User: The target is the DUF2922 domain-containing protein from Candidatus Avacidaminococcus intestinavium.

Target sequence: MSKVLELVFKDAKGKTKSFNINDPRDTVTKAEAETAMKSIITANVFNTTNGDLTDISEARVRTTVVEPLA

Starting minibinder: MLSEEERRRRYRELKKLALRLIYYDGKLSGDIEVNFNVDDPDFEENAKKLARIAIELLRGFADEVDEELIEEIEKEIQ

Modelled complex:
């Protein structure tokens, strides 16, 4: 089982871009994630192929389970 | 004021620092590229901001972090 915290932004062209943290704490809240995402947008030091990050789209945790076949 | 050669050297050093944090041990990833313009008068401060954001994300959200690496980088971006 693996978990990835996905911080999904919109860029200047309205496309989604993500910044991911592998193996996040189990206690991460939406409020914490969105606060960090606003700071990332304000700092404006990340660049994408479509320009700067402009908005939050979503903060989510993706969980993946891989079960071997018997 | 720094000479152009010194500015480019500092840019490369700071970019390497930020990339060490972003890609170290696979903890951070994504579709976002790091792109600093060395001719930007704020290039050094922008590289330091990137490193501080990477540290904030690791400390804030990762289950475990390499505190020795983080502290090493914090001293370098003073």
């Amino acid at each position: 089982m693996s978990k990835v915290l996905e911080l999904v932004f919109k860029d200047a062209k309205g496309k989604t871009k993500s910044f991911n943290i592998n193996d996040p704490r189990d206690t991460v809240t939406k409020a914490e994630a969105e606060t960090a995402m606003k700071s990332i947008i304000t700092a404006n030091v990340f660049n994408t192929t479509n320009g700067d990050l402009t908005d939050i789209s979503e903060a989510r945790v993706r969980t993946t389970v891989v079960e071997p076949l018997a | 004021m720094l000479s152009e050669e010194e500015r480019r050297r500092r840019y490369r050093e700071l970019k390497k620092l930020a990339l060490r944090l972003i890609y170290y041990d696979g903890k951070l990833s994504g579709d976002i590229e790091v792109n600093f313009n060395v001719d930007d008068p704020d290039f050094e401060e922008n590289a330091k901001k990137l490193a501080r954001i990477a540290i904030e994300l690791l400390r804030g959200f990762a289950d475990e972090v390499d505190e020795e690496l983080i502290e090493e980088i914090e001293k370098e971006i003073q």

All structures and outcomes here are computed predictions, untested by experiment.

What does p.Asp25Ala/p.Asn35Lys do to the binder?

Reply: It is predicted to improve binding, and this design becomes the baseline. Binder Asn35 only rests against target Asn47, whereas the longer, positive lysine lies along target Asn44 to Asn47, hydrogen-bonds with Asn44 and Val45, and forms a salt bridge with Asp52. Binder Ala25 gains a backbone bond to target Asn22 as the neighbouring loop shifts its pairing. Either change could supply the benefit.

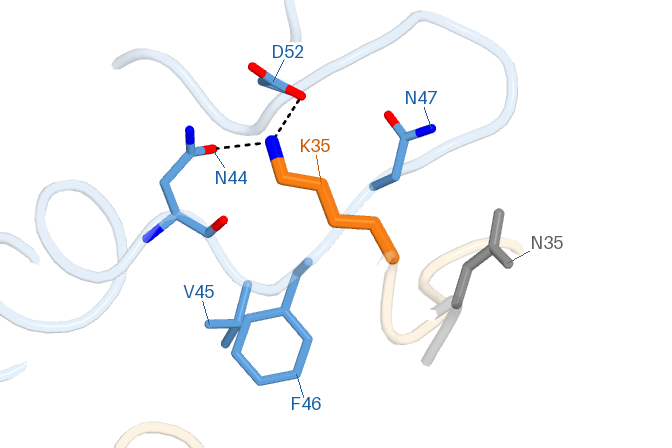
Binder p.Asn35Lys, with the old side chain gray, the new one orange, and target Asn44 to Asn47 and Asp52 blue. Throughout, dashed lines are the polar contacts of just the one model drawn; only those that persist from model to model count as bonds in the text.

User: What about p.Ile22Phe/p.Glu33Asn?

Reply: The pair is predicted to be neutral, so the baseline stays. Binder Ile22 only grazes target Phe46, while phenylalanine meets both Phe19 and Phe46, with no evident net benefit. Binder residue 33 bonds to target Asn47 through its backbone, which asparagine preserves.

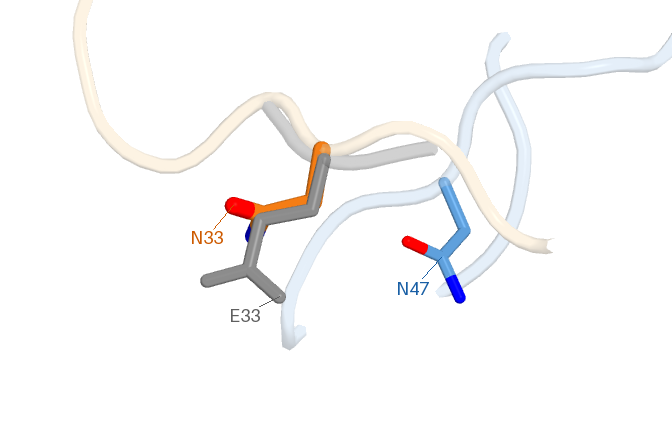
Binder p.Glu33Asn beside target Asn47.

User: How does p.Glu33Gln/p.Phe61Leu fare?

Reply: It is predicted to bind about as well as the baseline and is not kept. Binder Phe61 sits in a largely nonpolar pocket of target Leu5, Val28, Glu32, Ala33 and Ala36. Leucine loses the alanines but retains the rest, apparently an adequate fit. Binder Gln33 keeps the backbone bond to target Asn47.

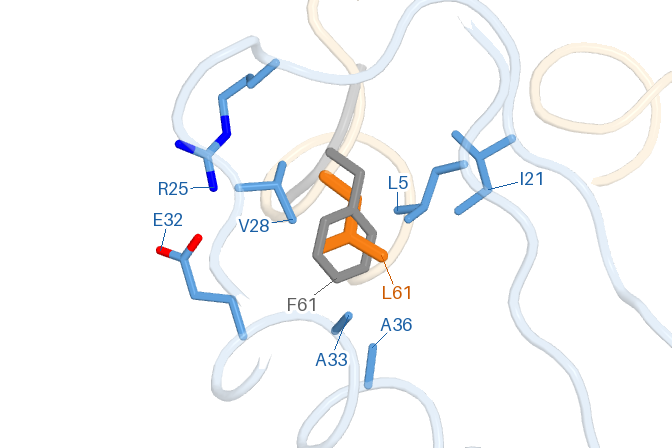
Binder p.Phe61Leu among target Leu5, Val28, Glu32, Ala33 and Ala36.

User: And p.Phe36Glu/p.Glu56Asp/p.Ala62Tyr?

Reply: Predicted binding is essentially unchanged, and the baseline stands. Binder residues 36 and 56 lose their respective contacts with target Val45 and Ala36. The bulky binder Tyr62 reaches target Ile21, Asn22 and Asp23 and hydrogen-bonds to the Asn22 backbone. Gains and losses may cancel.

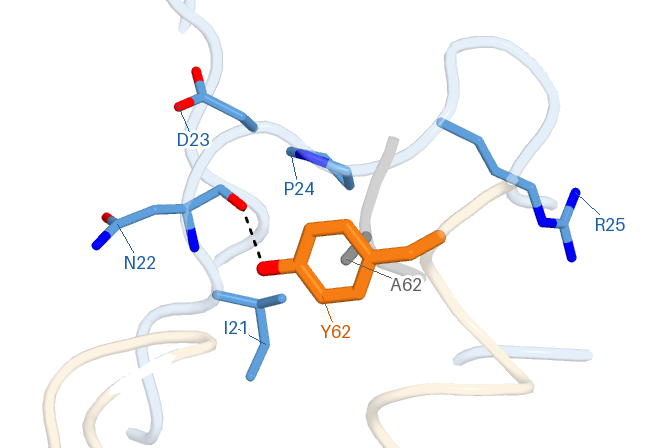
Binder p.Ala62Tyr beside target Ile21 to Arg25.

User: What happens with p.Leu28Met/p.Ile53Phe/p.Phe61Trp?

Reply: This design is predicted to bind far worse and is dropped. In the baseline, binder Leu28 touches target Phe19, binder Ile53 touches target Ile40 and Phe46, and binder Phe61 fills its pocket. Longer or bulkier replacements may crowd these sites, but the binder cannot be placed reliably, so its new contacts are unknown.

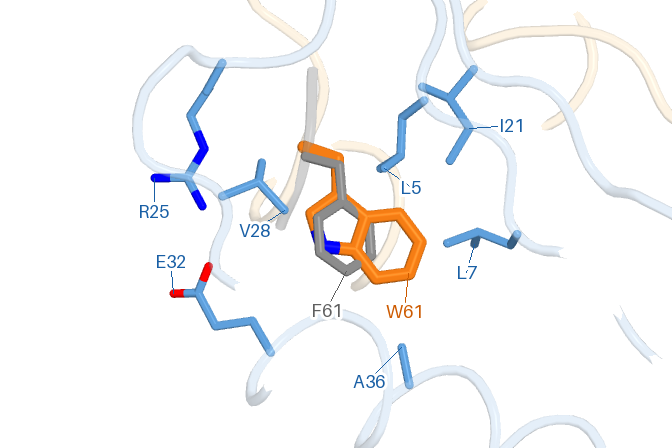
Binder p.Phe61Trp with target Leu5, Leu7, Ile21 and Val28.

User: What does p.Ile53Gln/p.Phe61Tyr do?

Reply: It is predicted to be strongly deleterious, so the baseline stays. Both changes, in the binder's second helix, put polar groups where hydrophobic side chains meet the target. Burying an amide or hydroxyl without a partner could be costly, though the modelled complex is too uncertain to show this.

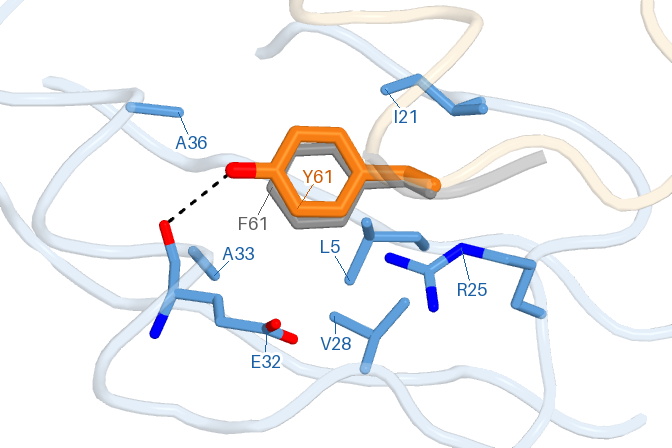
Binder p.Phe61Tyr with target Leu5, Val28, Glu32 and Ala36.

User: How about p.Ala25Arg/p.Glu33Arg/p.Phe36Tyr?

Reply: These changes are predicted to be neutral and are not carried forward. Binder residues 25 and 33 keep their backbone bonds to target Asn22 and Asn47, and binder Tyr36 preserves the ring contact with target Val45. Binder Arg25 adds a salt bridge to target Asp23, with no apparent overall gain.

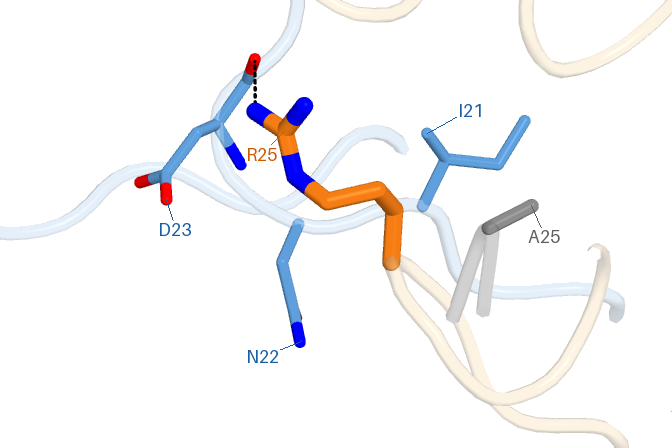
Binder p.Ala25Arg beside target Ile21, Asn22 and Asp23.

User: What comes of p.Gly26Thr/p.Phe61Val?

Reply: The pair is predicted to impair binding and is set aside. Both new side chains touch target Ile21, but binder Val61 falls short of target Glu32, Ala33 and Ala36. The pocket may be underfilled, or threonine may restrict the binder loop where glycine lets it bend.

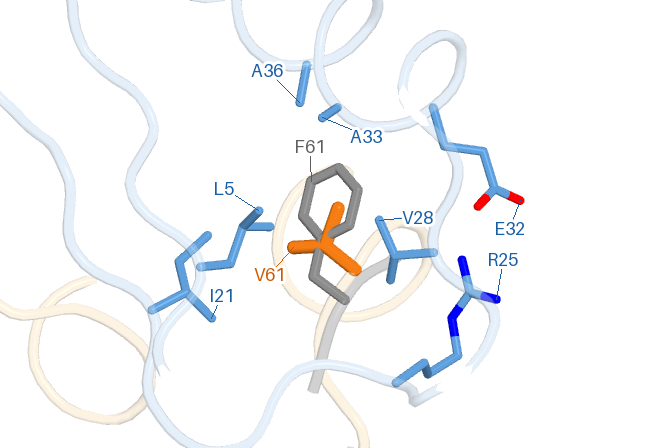
Binder p.Phe61Val among target Leu5, Ile21, Val28 and Glu32.

User: And p.Glu56Thr/p.Phe61Ile?

Reply: This design is predicted to bind worse, leaving the baseline in place. Binder Thr56 still meets target Ala36, but binder Ile61 touches Leu5 and Ile21 of the target while losing Val28, Glu32, Ala33 and Ala36. Like valine, isoleucine branches next to the backbone, a shape that may suit this pocket poorly, although neither is tested alone.

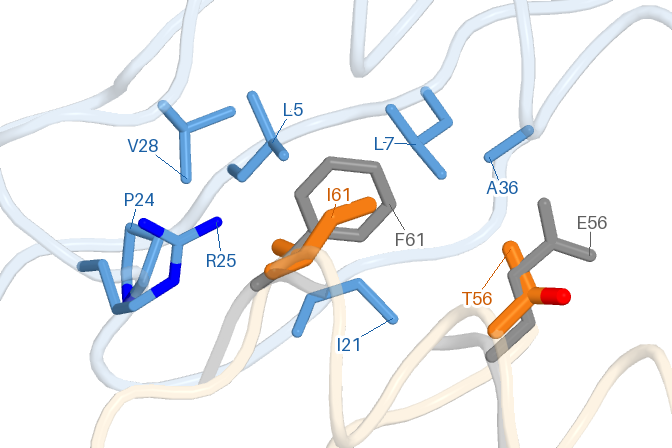
Binder p.Glu56Thr/p.Phe61Ile with target Leu5, Ile21, Val28 and Ala36.

User: What is the effect of p.Ile22Val/p.Ala25Gly/p.Leu57Gln?

Reply: It is predicted to impair binding severely and is discarded. Binder Val22 has no lasting target contact, and binder Gly25 loses the backbone bond to target Asn22. Binder Leu57, which touches target Ile21, gives way to a polar amide against target Phe19 and Ile40. That mismatch, and glycine loosening the binder's first helix, are both plausible causes.

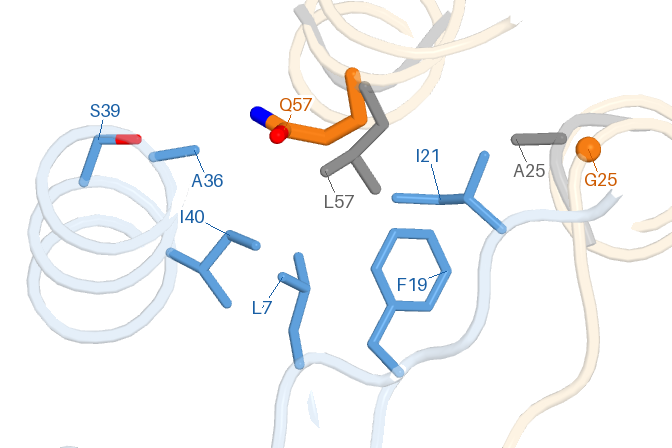
Binder p.Ala25Gly/p.Leu57Gln with target Phe19, Ile21 and Ile40.

User: How does p.Gly60Asp/p.Phe61Trp compare?

Reply: It is predicted to be deleterious, and the baseline holds. Binder Trp61 keeps the same pocket contacts as phenylalanine, but binder Asp60 loses the hydrogen bond that glycine's backbone makes to target Arg25, despite its complementary charge. That loss may explain the result, though tryptophan's bulk could contribute.

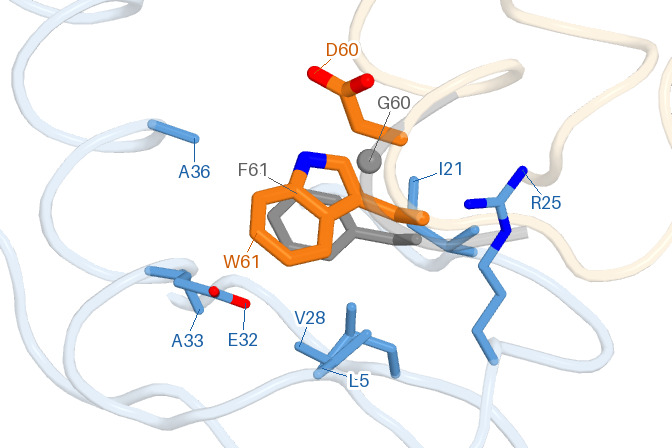
Binder p.Gly60Asp/p.Phe61Trp with target Leu5, Arg25, Val28 and Glu32.

User: What about p.Lys27Gly/p.Asp63Lys?

Reply: This design is predicted to bind better and becomes the baseline. Binder Gly27 keeps the backbone bond to target Asn20, and binder Gly26 now bonds there too, perhaps because a more flexible loop fits the target strand better. Binder Lys63 retains its backbone bond to target Asp23 and also rests against it, replacing a like charge with an opposite one. The two contributions cannot be separated.

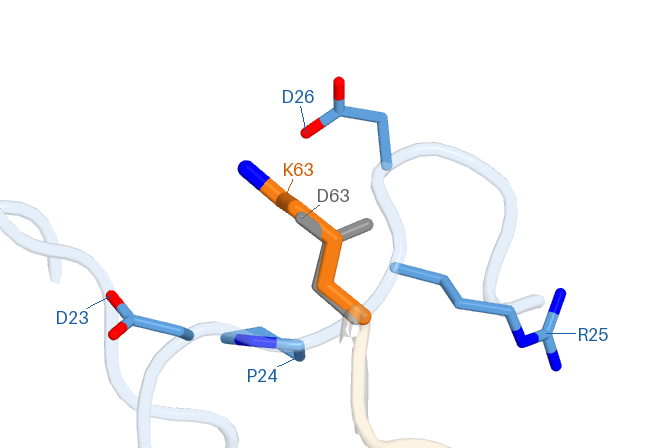
Binder p.Asp63Lys beside target Asp23 to Asp26.

User: And p.Arg10Lys/p.Leu28Ile?

Reply: The pair is predicted to be neutral and is not adopted. Binder residue 10, in the first helix, has no persistent target contact in either form. At binder position 28, isoleucine covers target Phe19 as leucine does, with similar size and hydrophobicity.

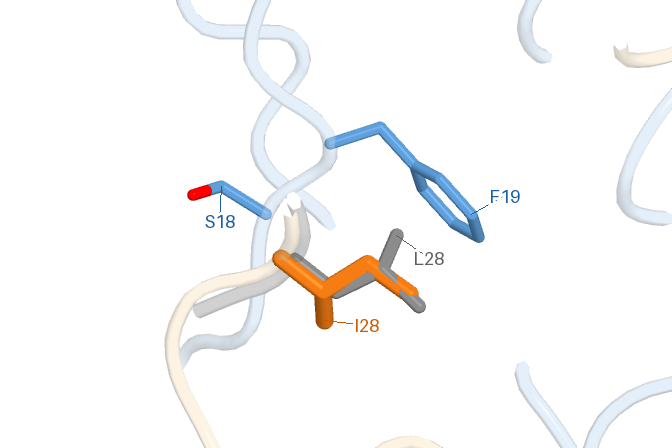
Binder p.Leu28Ile beside target Ser18 and Phe19.

User: What happens with p.Leu28Ile/p.Ser29Asp/p.Glu56Met?

Reply: Together they are predicted to be beneficial, and all three enter the baseline. Binder Glu56 touches only target Ala36, whereas the flexible, nonpolar methionine extends along that helix to Ser39 and Ile40. Binder Ile28 still meets target Phe19, and binder Asp29 keeps the backbone bond to target Ser18. Since p.Leu28Ile also appears in a neutral design, the other changes are likelier sources, with methionine offering the clearer explanation.

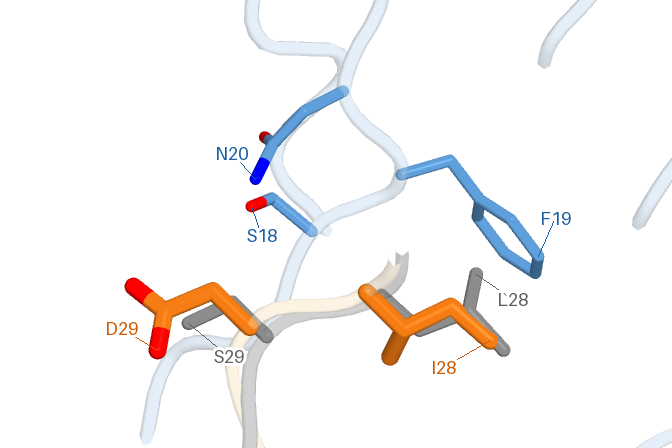
Binder p.Leu28Ile/p.Ser29Asp beside target Ser18, Phe19 and Asn20.

User: How does p.Leu50Val/p.Gly60Lys fare?

Reply: It is predicted to bind worse and is not kept. Binder Val50 retains target Phe46 and adds Val45, and binder Lys60 preserves the backbone bond to target Arg25. However, binder Lys49 and Met56 lose touch with target Ala43 and Ser39, respectively, suggesting that the second helix sits differently.

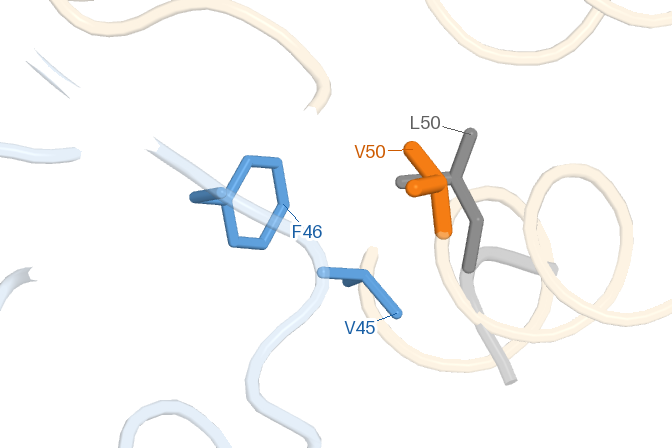
Binder p.Leu50Val beside target Val45 and Phe46.

User: What does p.Lys16Arg/p.Gly60Lys do?

Reply: It is predicted to be neutral, so the baseline remains. Neither side chain at binder position 16 engages the target consistently, and binder Lys60 again bonds to target Arg25. This points to p.Leu50Val as the likely problem in the previous design, perhaps because valine is shorter and less suited to helices.

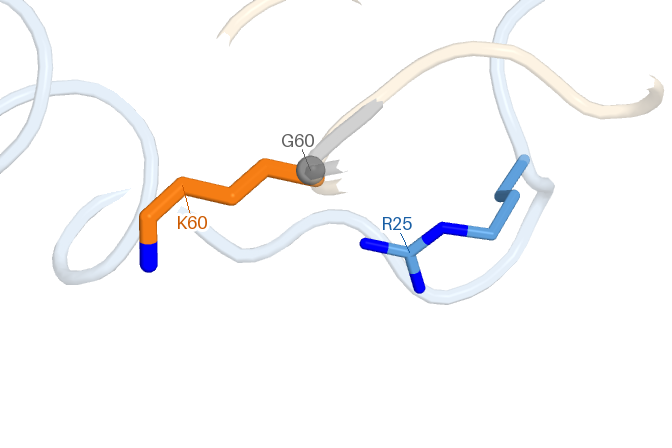
Binder p.Gly60Lys beside target Arg25.

User: How about p.Gly26Ala/p.Asp29Asn?

Reply: This design is predicted to bind much worse and is rejected. Binder Ala26 touches target Ile21 but loses the backbone bond to target Asn20. Binder Asn29 stays paired with target Ser18, while nearby binder Asp31 loses its salt bridge to target Lys17 and its contact with Thr48. The loop may need a conformation that favors glycine at 26, consistent with the threonine design, though neither isolates that position.

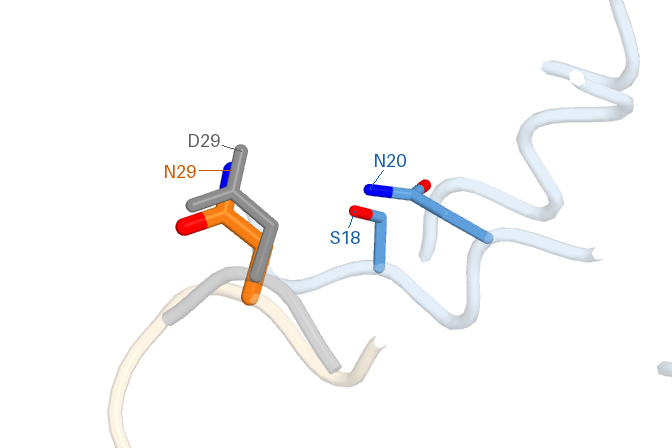
Binder p.Asp29Asn beside target Ser18 and Asn20.

User: And p.Ile32Met/p.Glu33Val/p.Phe36Leu?

Reply: The combination is predicted to be highly deleterious and is dropped. Binder Met32 keeps target Phe46 and Leu53 but trades Lys17 and Phe19 for Thr48. Binder Leu36 loses target Val45, and binder Ile53 loses target Phe46, while binder Val33 keeps its backbone bond to target Asn47. Positions 33 and 36 tolerate other replacements, so disturbed packing around binder residue 32 is the leading suspect.

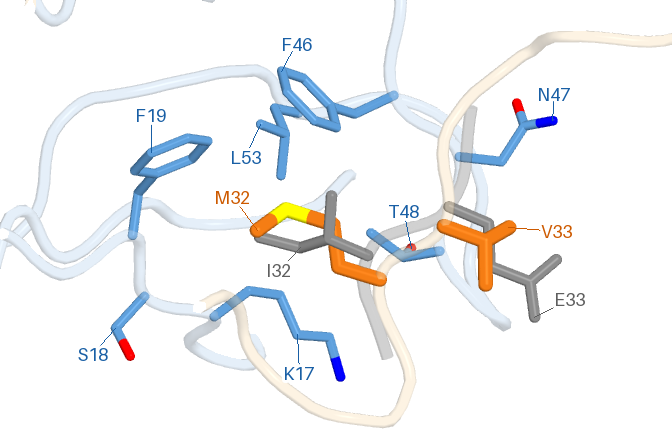
Binder p.Ile32Met/p.Glu33Val with target Lys17, Phe19, Phe46, Asn47 and Leu53.

User: Which design is best overall?

Reply: The one carrying p.Asp25Ala/p.Lys27Gly/p.Leu28Ile/p.Ser29Asp/p.Asn35Lys/p.Glu56Met/p.Asp63Lys. It is predicted to bind far better than the start, with a confidently modelled interface.

Its sequence: MLSEEERRRRYRELKKLALRLIYYAGGIDGDIEVKFNVDDPDFEENAKKLARIAIMLLRGFAKEVDEELIEEIEKEIQ

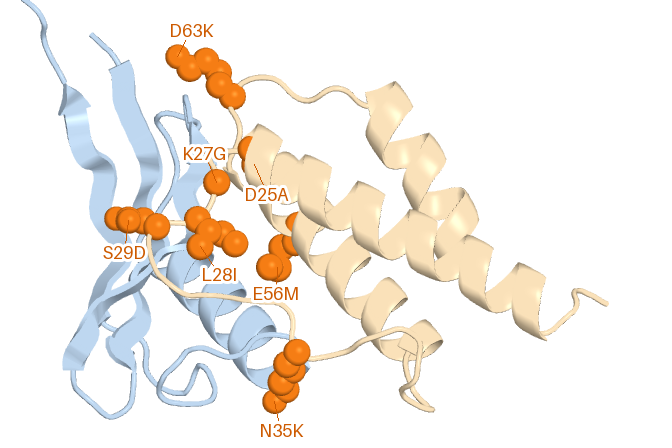
The final complex, with the target pale blue, the binder pale orange and side chains that differ from the start as orange spheres.

User: What does this target want from a binder?

Reply: The predictions favor a binder whose residues 25 to 29 pair through their backbone with the target strand from Ser18 to Asn22, with glycine at 26 and possibly 27. Binder position 33 also bonds through its backbone and accepts several polar side chains.

They also favor hydrophobic cover for target Phe19, Ile21, Ile40 and Phe46, supplied by binder Ile28, Ile32, Leu50, Ile53, Met56 and Leu57. The pocket around target Leu5 and Val28 suits phenylalanine at binder position 61, with leucine tolerated. Around this core, the preferred charges are complementary: binder Lys35 with target Asp52, binder Lys63 with target Asp23, and binder Asp31 with target Lys17.

What to avoid is inferred from combined changes. On the binder, the predictions disfavor a side chain at 26, methionine at 32, valine at 50, polar residues at 53 or 57, aspartate at 60, and beta-branched residues or anything larger than phenylalanine at 61.